A glutamate on one strand of bacterial ATP synthase subunit F offers a binder both its side chain and its backbone. The site around it includes a helix that runs from polar to nonpolar residues and a second helix with a largely hydrophobic face. The binder is an antibody Fv. Every structure and binding effect described here is computed, and none is measured.

Target sequence: MNKIYLIGDMHTVSAFRLAGVAGVVSDKTGVADCLEDVIAKGDAGIVAITSELAREIQEKITAMALSGALPVIVEIPGIDDAEGFGMSALGYVSEALGIAL

Starting Fv: VH: QVQLVQSGGEVKKPGASVKVSCKASGYGAVNLKLSWVRQAPGQGLEWMGWIDLINGYTNYEQKFQGRVTMTTDTSTGTAYMELRSLTSDDTAVYYCARLLSTKLNGGSYFIIAVWGQGTTVTVSS VL: DIQLTQSPDSLAVSLGERATINCKSSQSLHDSSKLNNLFAWYQQKPGQPPKLLIYWASKRVSGVPDRFSGSGSGTDFTLTISSLQAEDVAVYYCQQNDEYSMTFGGGTKVDIK

Backbone model:
Amino acid sequence: MNKIYLIGDMHTVSAFRLAGVAGVVSDKTGVADCLEDVIAKGDAGIVAITSELAREIQEKITAMALSGALPVIVEIPGIDDAEGFGMSALGYVSEALGIAL
Amino acid sequence: QVQLVQSGGEVKKPGASVKVSCKASGYGAVNLKLSWVRQAPGQGLEWMGWIDLINGYTNYEQKFQGRVTMTTDTSTGTAYMELRSLTSDDTAVYYCARLLSTKLNGGSYFIIAVWGQGTTVTVSS
Amino acid sequence: DIQLTQSPDSLAVSLGERATINCKSSQSLHDSSKLNNLFAWYQQKPGQPPKLLIYWASKRVSGVPDRFSGSGSGTDFTLTISSLQAEDVAVYYCQQNDEYSMTFGGGTKVDIK
């Protein structure tokens, strides 16, 4: 099954839940365990992780990406990031993979 | 796991064009960005450009501007590189290469994680 | 454009001895953003596509023997093979990118002395 999970801070997850996207709230200390829990569900096609949290586990994310295994891990900006953020980041990935948001 | 499978070798005459295909196969085969790299016999690696498979955006190395076109067919997940106005200097093995990038916009991690098997293009009279 | 100069062009090393390959960039890869080192090393054996060994200047890909190590920052980077094995005979390439393009070094051929 190809499900989209978002791992992020409370503000980002709350905004995405209002848009109907499943989110998991985490912080820097919990993000590694949170990712492992999401992977263990076995239905993840995409795991989006906000940039601040992704930096904490960059080596793990990169190693997983190099293996080529599912889920596809993508780093997205959080809602509070200076560059701004919207649904467009997940929109790009969802459209490319044929997964409805 | 993920493999990049390229089209077969080709022999071309000077002035012709060549179009090489590259398709991901295997579990989790989603390509977001691909690069094309060539290698002339006995020579080093030469980057040609990359394509973003989500939006079709391309960035070509200056040497190839005007002669190369990189495209994608999203319905089949196949990427193409066409090189026009061939000369004998274009004789090389052409590789497609999966770029590892976890970002959707902005700065990128250009790590070449997976290489195709290579397509030999020979340009001779 | 960034240029990468590898040295030496070729290197002959006795089995079990250390091989050292240098790569120098024409521009510093330290930019004002929070980017990691955008520098990698590849191994290519005859008739095969290149294989990624080291990324982010110093991170070894899973499955690559621990005798391979990368170091350096800024403009000067090094690949070290601490104890050369017969299967390490290959051509080694450094690679660097900025935000939009990438560059390869000219290659270093490693042989057994």

Binder residues carry HC or LC for the heavy or light chain, numbered sequentially along each, and residues without a prefix belong to the target. At the start, HC T102 in CDR-H3 pairs its backbone with that of the glutamate, E75, while HC L104 reaches toward the hydrophobic helix. LC Y55, LC W56 and LC K59 lie along the other helix, between Q58 and L66. Each variant is built on the template, the best design so far.

The first variant combines HC L100R, HC L104Y and HC Y109L. HC L100 rests on A65 and L66, HC L104 on I76 and A89, and HC Y109 grazes Q58. This binder is predicted to bind far more weakly than the template. It has no reliable pose, but a charge and a bulky ring plausibly fit badly where leucines meet nonpolar surface.

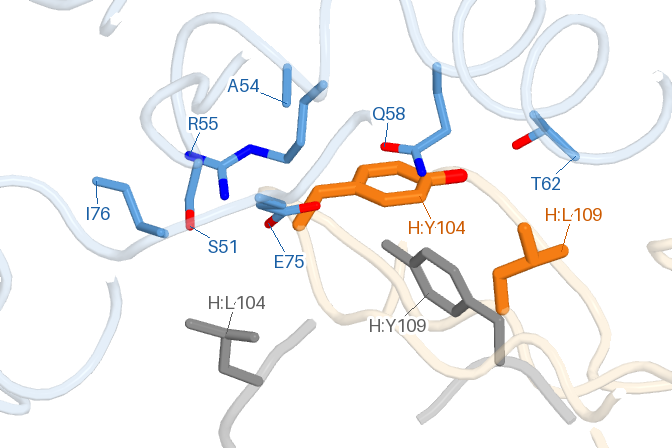
HC L104Y and HC Y109L laid onto the template's pose near Q58, E75 and I76, with old side chains gray, new ones orange and target residues blue. In every panel, a dashed line is a polar contact in that particular model; some don't hold up in repeat predictions, and the text doesn't count them.

LC W56Q replaces the CDR-L2 tryptophan that lies across Q58, E59 and T62. The modelled variant associates less readily than the template. Its placement is uncertain, and the likely loss is the broad indole face, which can cover a turn of helix as glutamine cannot.

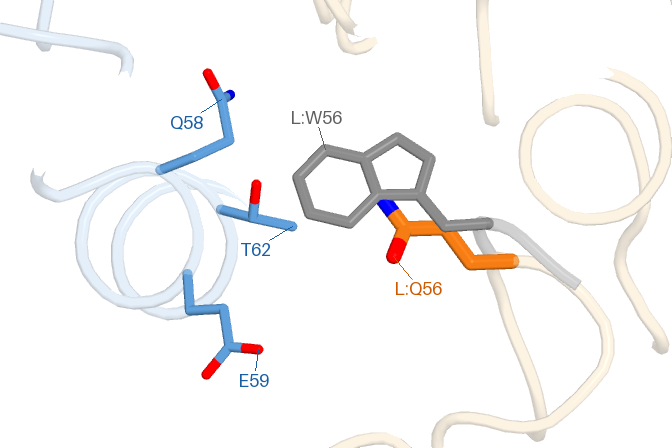
LC W56Q beside Q58, E59 and T62.

HC T102Y, HC L104Q and LC W56Q together alter the backbone partner of E75, the leucine on I76 and A89, and that same tryptophan. Predicted binding drops steeply, and no dependable pose emerges. The loss exceeds that of LC W56Q alone, suggesting that one or both CDR-H3 replacements add to the damage.

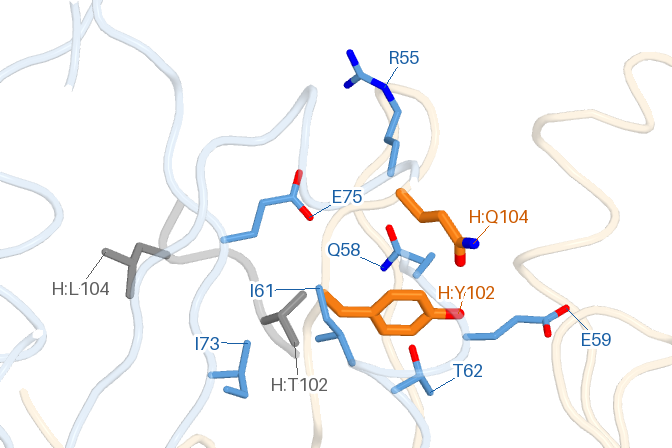
HC L104Q and HC T102Y laid onto the template's pose near Q58, I61 and E75.

LC Y55N changes a framework tyrosine that sits against T62 and L66. In the modelled complex, this variant binds less favorably than the template. Its contacts cannot be assigned, but asparagine is probably too short and polar to cover L66.

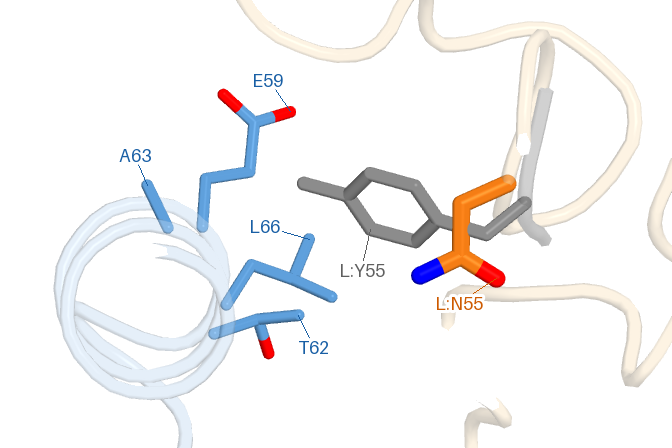
LC Y55N laid onto the template's pose beside T62, A63 and L66.

HC N105Y and LC K34Y replace an asparagine with no steady contact and a lysine that only brushes R55. Incorporating them is expected to boost affinity, and this variant becomes the template. HC Y105 settles on S88, A89 and Y92, and LC Y34 makes a backbone hydrogen bond to Q58. Nearby, HC N55 gains Y92, and HC L104 gains A96 and L97. Fuller coverage of the hydrophobic helix is a likely reason, though either tyrosine could contribute.

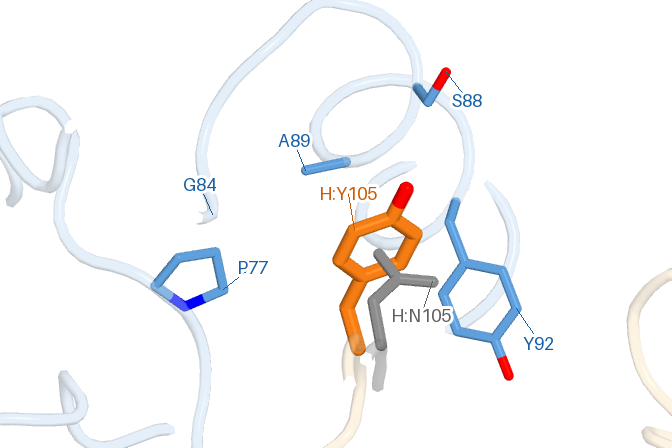
HC N105Y beside S88, A89 and Y92.

Next come HC Y109L, HC A113S and LC N36K. HC Y109 now has no steady partner, HC A113 grazes L66, and LC N36 just reaches Q58 and E59. With these in place, the binder is predicted to bind better, and all three are carried forward. HC L109 packs against Q58, LC K36 forms a salt bridge with E59, and HC S113 still only grazes L66. LC Y34 also gains packing on R55 and a hydrogen bond to E75. The charge pair is an attractive explanation, but it is not isolated here.

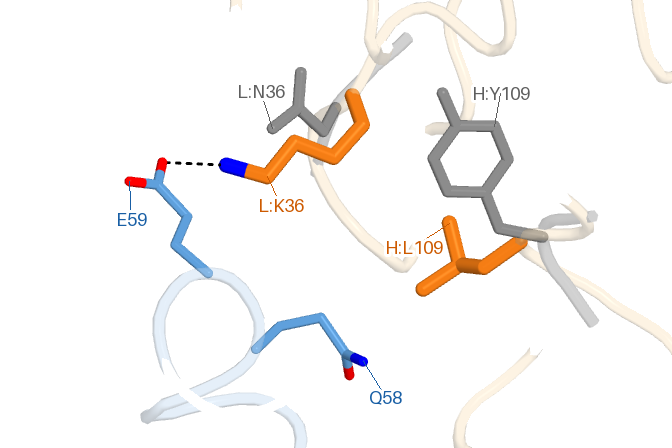
LC N36K and HC Y109L beside Q58 and E59.

LC Y34T removes the CDR-L1 tyrosine that now lies on R55 and Q58 and hydrogen-bonds to E75. This binder is computed to bind more weakly than the template. Threonine makes only a backbone hydrogen bond to Q58, so the ring's reach and surface appear to matter.

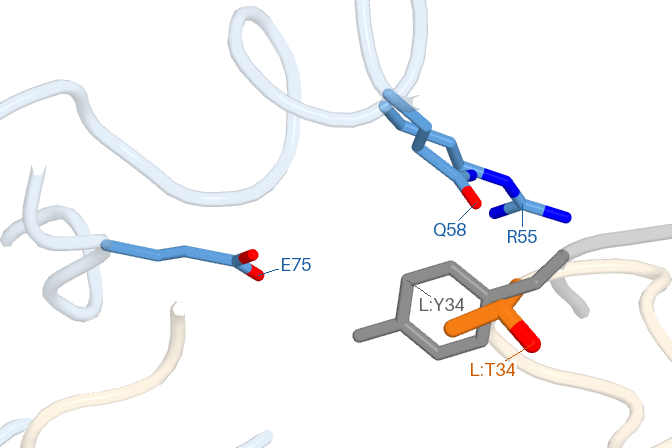
LC Y34T among R55, Q58 and E75.

HC T102M is paired with LC W56K. Besides its backbone pairing with E75, HC T102 now hydrogen-bonds to Q58 and touches I61, while LC W56 still covers Q58, E59 and T62. The variant is predicted to associate much less readily, and its pose is unresolved. Methionine lacks the hydroxyl and lysine the flat ring, so either could be responsible.

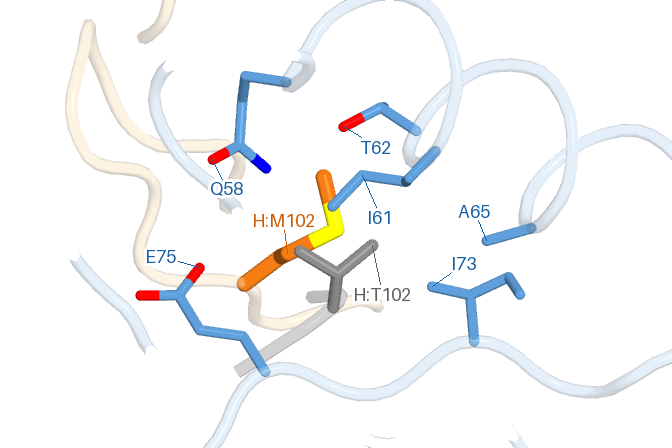
HC T102M laid onto the template's pose near Q58, I61 and E75.

HC Y27F takes the hydroxyl off a CDR-H1 tyrosine that has no steady contact in this template. Modelled binding holds about steady, and the template stays. The phenylalanine finds no lasting partner either, which may explain the indifference. HC Y105 picks up F85 to no evident benefit.

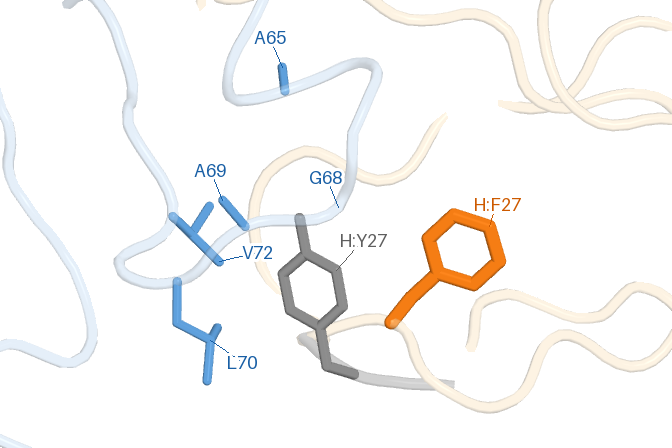
HC Y27F near G68, A69 and L70.

HC V30A, HC K103Y and HC Y105R change a valine on I46, V72 and A96, a lysine on E75, and the tyrosine on S88, A89 and Y92. In the computed complex, this variant binds less favorably, and the pose shifts. HC A30 only skims A96 and L97, HC R105 moves to E83, and HC Y27 meets G45. HC Y103 lies on E75 and P77 and makes a backbone hydrogen bond to E75. However, HC T102 and HC L104 both lose their backbone pairing with E75, and HC L104 leaves V93. The new contacts probably cannot repay the unseating of CDR-H3.

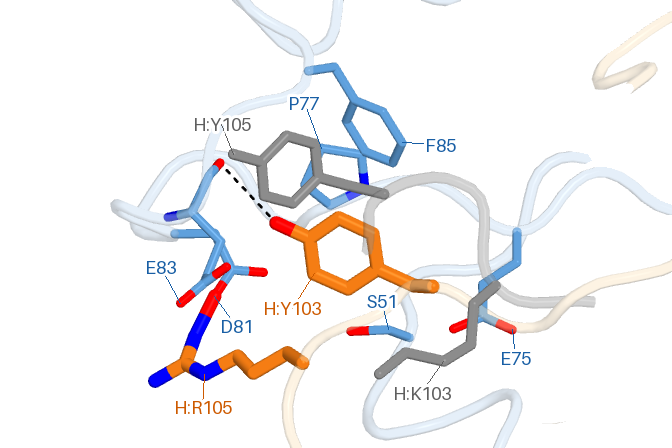
HC K103Y and HC Y105R near E75, P77 and E83, with the template laid onto the new pose.

HC T102K and LC K36P replace the threonine held by Q58, I61 and E75 and the lysine paired with E59. Together they are expected to reduce affinity sharply. There is no trustworthy pose to inspect, but lysine may crowd the threonine's niche, and proline cannot keep the salt bridge and may distort CDR-L1.

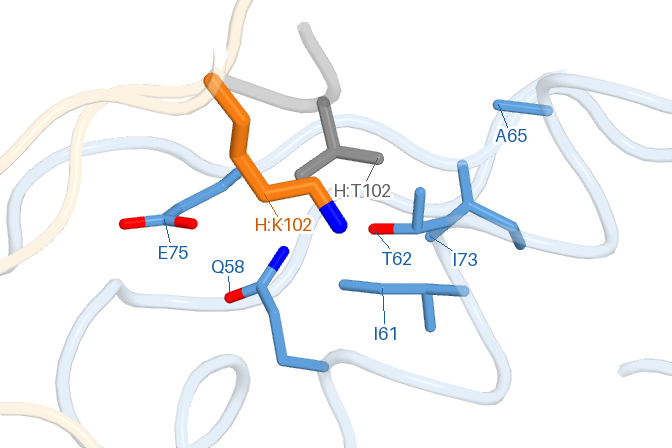
HC T102K laid onto the template's pose near Q58, I61 and E75.

HC Y27L, HC Y105R and HC L109M alter the unengaged CDR-H1 tyrosine, the ring on S88, A89 and Y92, and the leucine on Q58. With these replacements, the binder is predicted to bind worse. HC L27 reaches G68 and HC V30 gains L97, but HC R105 merely brushes F85 and S88, HC M109 hardly meets Q58, and HC L104 loses A96 and L97. Both variants carrying HC Y105R give up the ring's packing on the helix, which makes it a reasonable suspect, although each has other replacements.

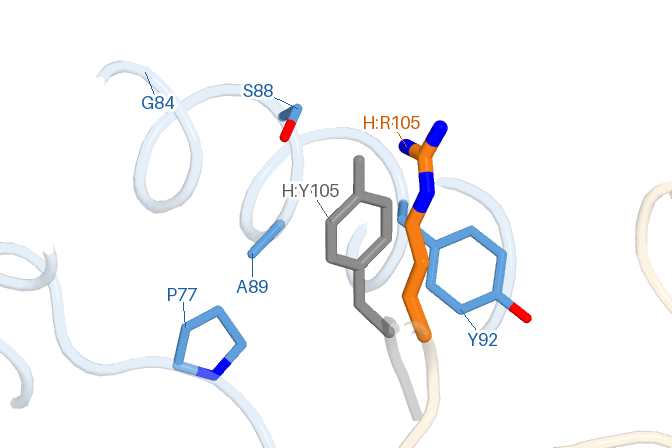
HC Y105R beside S88, A89 and Y92.

Another variant joins HC Y27F with HC T102V and HC L104H. HC Y27 has no steady partner, and HC T102 engages Q58, I61 and E75. HC L104 nestles among V74, I76, Y92, V93, A96 and L97, with its backbone paired to E75. Computed binding falls a long way. HC F27 stays unengaged, and HC V102 keeps only a faint touch on E75. HC H104 lies on V74 and E75 and bonds to the E75 backbone, but loses the helix. HC Y105 gains P77, and LC Y34 loses R55. Since HC Y27F alone changes little, the likely causes are the missing threonine hydroxyl, a polar ring in a nonpolar pocket, or both.

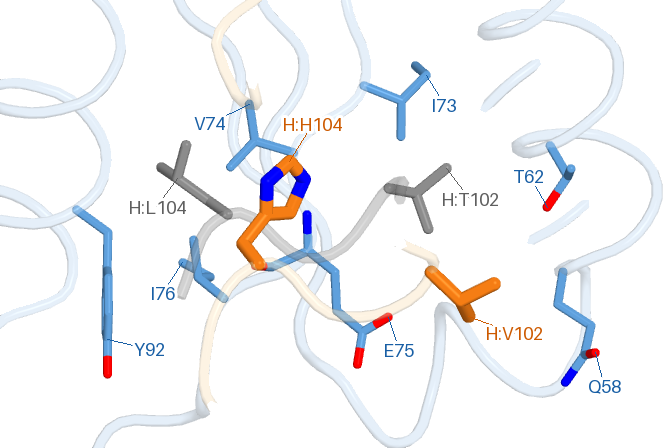
HC L104H and HC T102V among Q58, V74, E75, I76 and Y92.

LC K59L replaces a CDR-L2 lysine that both packs against E59 and forms a salt bridge with it. In the modelled complex, this variant binds more favorably, and it becomes the template. Leucine keeps the packing and gives up the bridge, so the contacts do not explain the gain. Perhaps, with LC K36 already paired to E59, a second lysine costs more to desolvate than it returns.

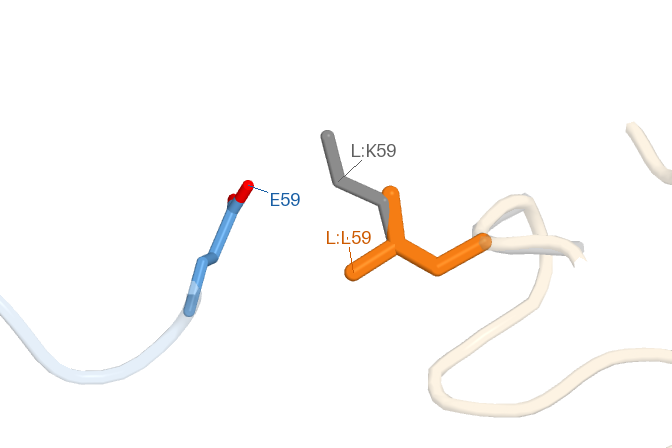
LC K59L beside E59.

HC L104I moves the branch point of the side chain that sits between strand residues V74 and I76 and the helix from Y92 to L97. It is expected to leave affinity about unchanged, and leucine is kept. Isoleucine holds V74, I76, Y92, V93 and the E75 backbone pairing. It loses A96 and L97 but adds a backbone hydrogen bond to Y92, while HC Y105 bonds to S88. The pocket seems to accept either aliphatic shape.

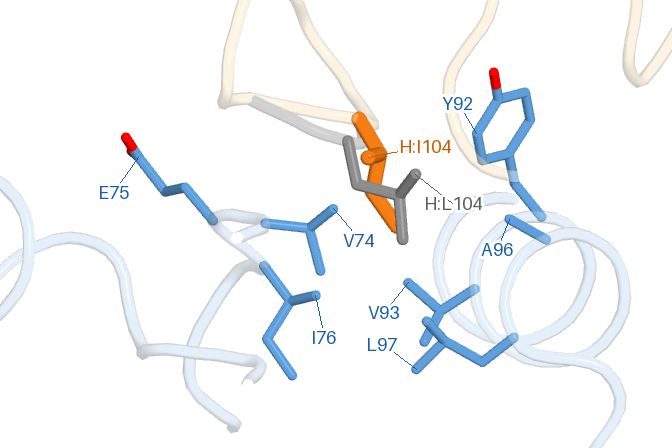
HC L104I among V74, I76, Y92, V93, A96 and L97.

HC L109F, HC I111R and HC S113E change the leucine on Q58, an isoleucine that skims T62 and L66, and a serine at the edge of L66. With all three in place, the binder is predicted to bind far worse. It cannot be placed with confidence. Two charges near the nonpolar L66 may be costly, as may the larger ring at Q58.

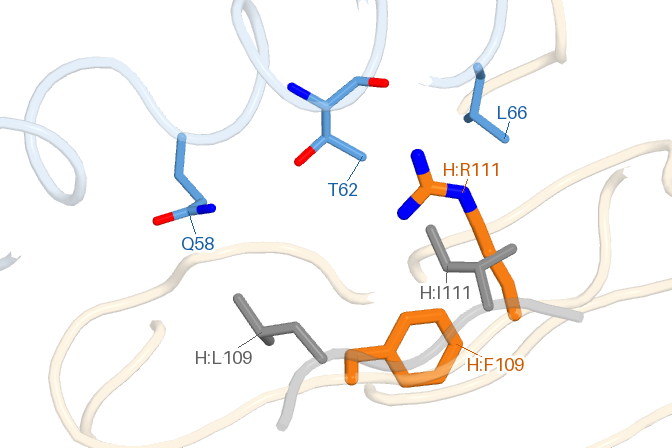
HC I111R and HC L109F laid onto the template's pose near Q58, T62 and L66.

HC G28I adds a side chain at a CDR-H1 glycine with no steady contact. This binder is predicted to bind about as strongly as the template, which is retained. The isoleucine reaches V72, but this peripheral contact may be worth too little, or be offset by the loss of glycine's flexibility.

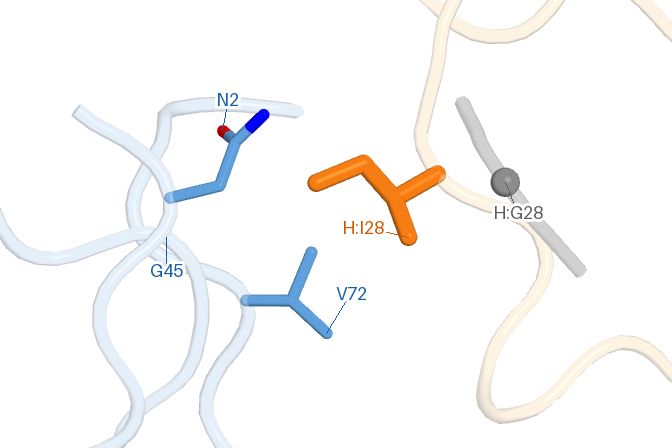
HC G28I near N2, G45 and V72.

The best design overall carries HC N105Y, HC Y109L, HC A113S, LC K34Y, LC N36K and LC K59L. It is predicted to bind far better than the starting Fv, with moderate confidence in the modelled interface.

Final Fv: VH: QVQLVQSGGEVKKPGASVKVSCKASGYGAVNLKLSWVRQAPGQGLEWMGWIDLINGYTNYEQKFQGRVTMTTDTSTGTAYMELRSLTSDDTAVYYCARLLSTKLYGGSLFIISVWGQGTTVTVSS VL: DIQLTQSPDSLAVSLGERATINCKSSQSLHDSSYLKNLFAWYQQKPGQPPKLLIYWASLRVSGVPDRFSGSGSGTDFTLTISSLQAEDVAVYYCQQNDEYSMTFGGGTKVDIK

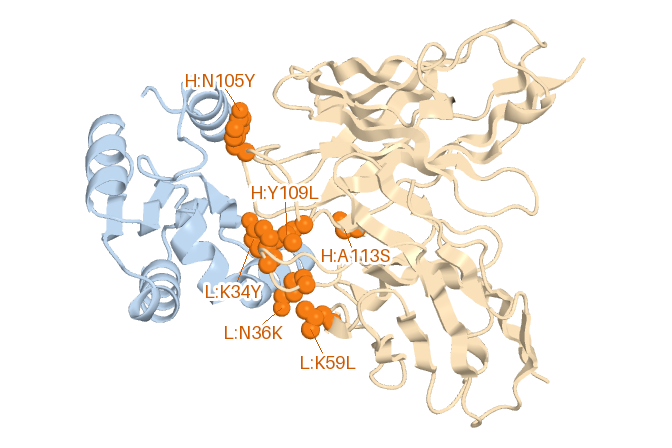
The whole final complex, with the target pale blue, the binder pale orange and the side chains that differ from the start as orange spheres.

The predictions favor a CDR-H3 that pairs its backbone with E75 through HC 102 and HC 104. Threonine suits HC 102, where it bonds to Q58 and fits against I61, although its alternatives appear only alongside other replacements. HC 104 calls for leucine or isoleucine between the strand and the hydrophobic helix, and tyrosine at HC 105 extends the coverage over S88, A89 and Y92.

Along the other helix, the predictions favor aromatic rings at LC 34, LC 55 and LC 56, each supported by a single replacement. The preferred design meets E59 with lysine at LC 36 and leucine at LC 59, and has leucines at HC 100 and HC 109. The CDR-H1 replacements tried alone offer little. The changes to avoid are small polar residues in place of the light-chain rings and, on the weaker evidence of combined replacements, bulk at HC 102, polar or aromatic side chains at HC 104, arginine at HC 105, and charges beside A65 and L66.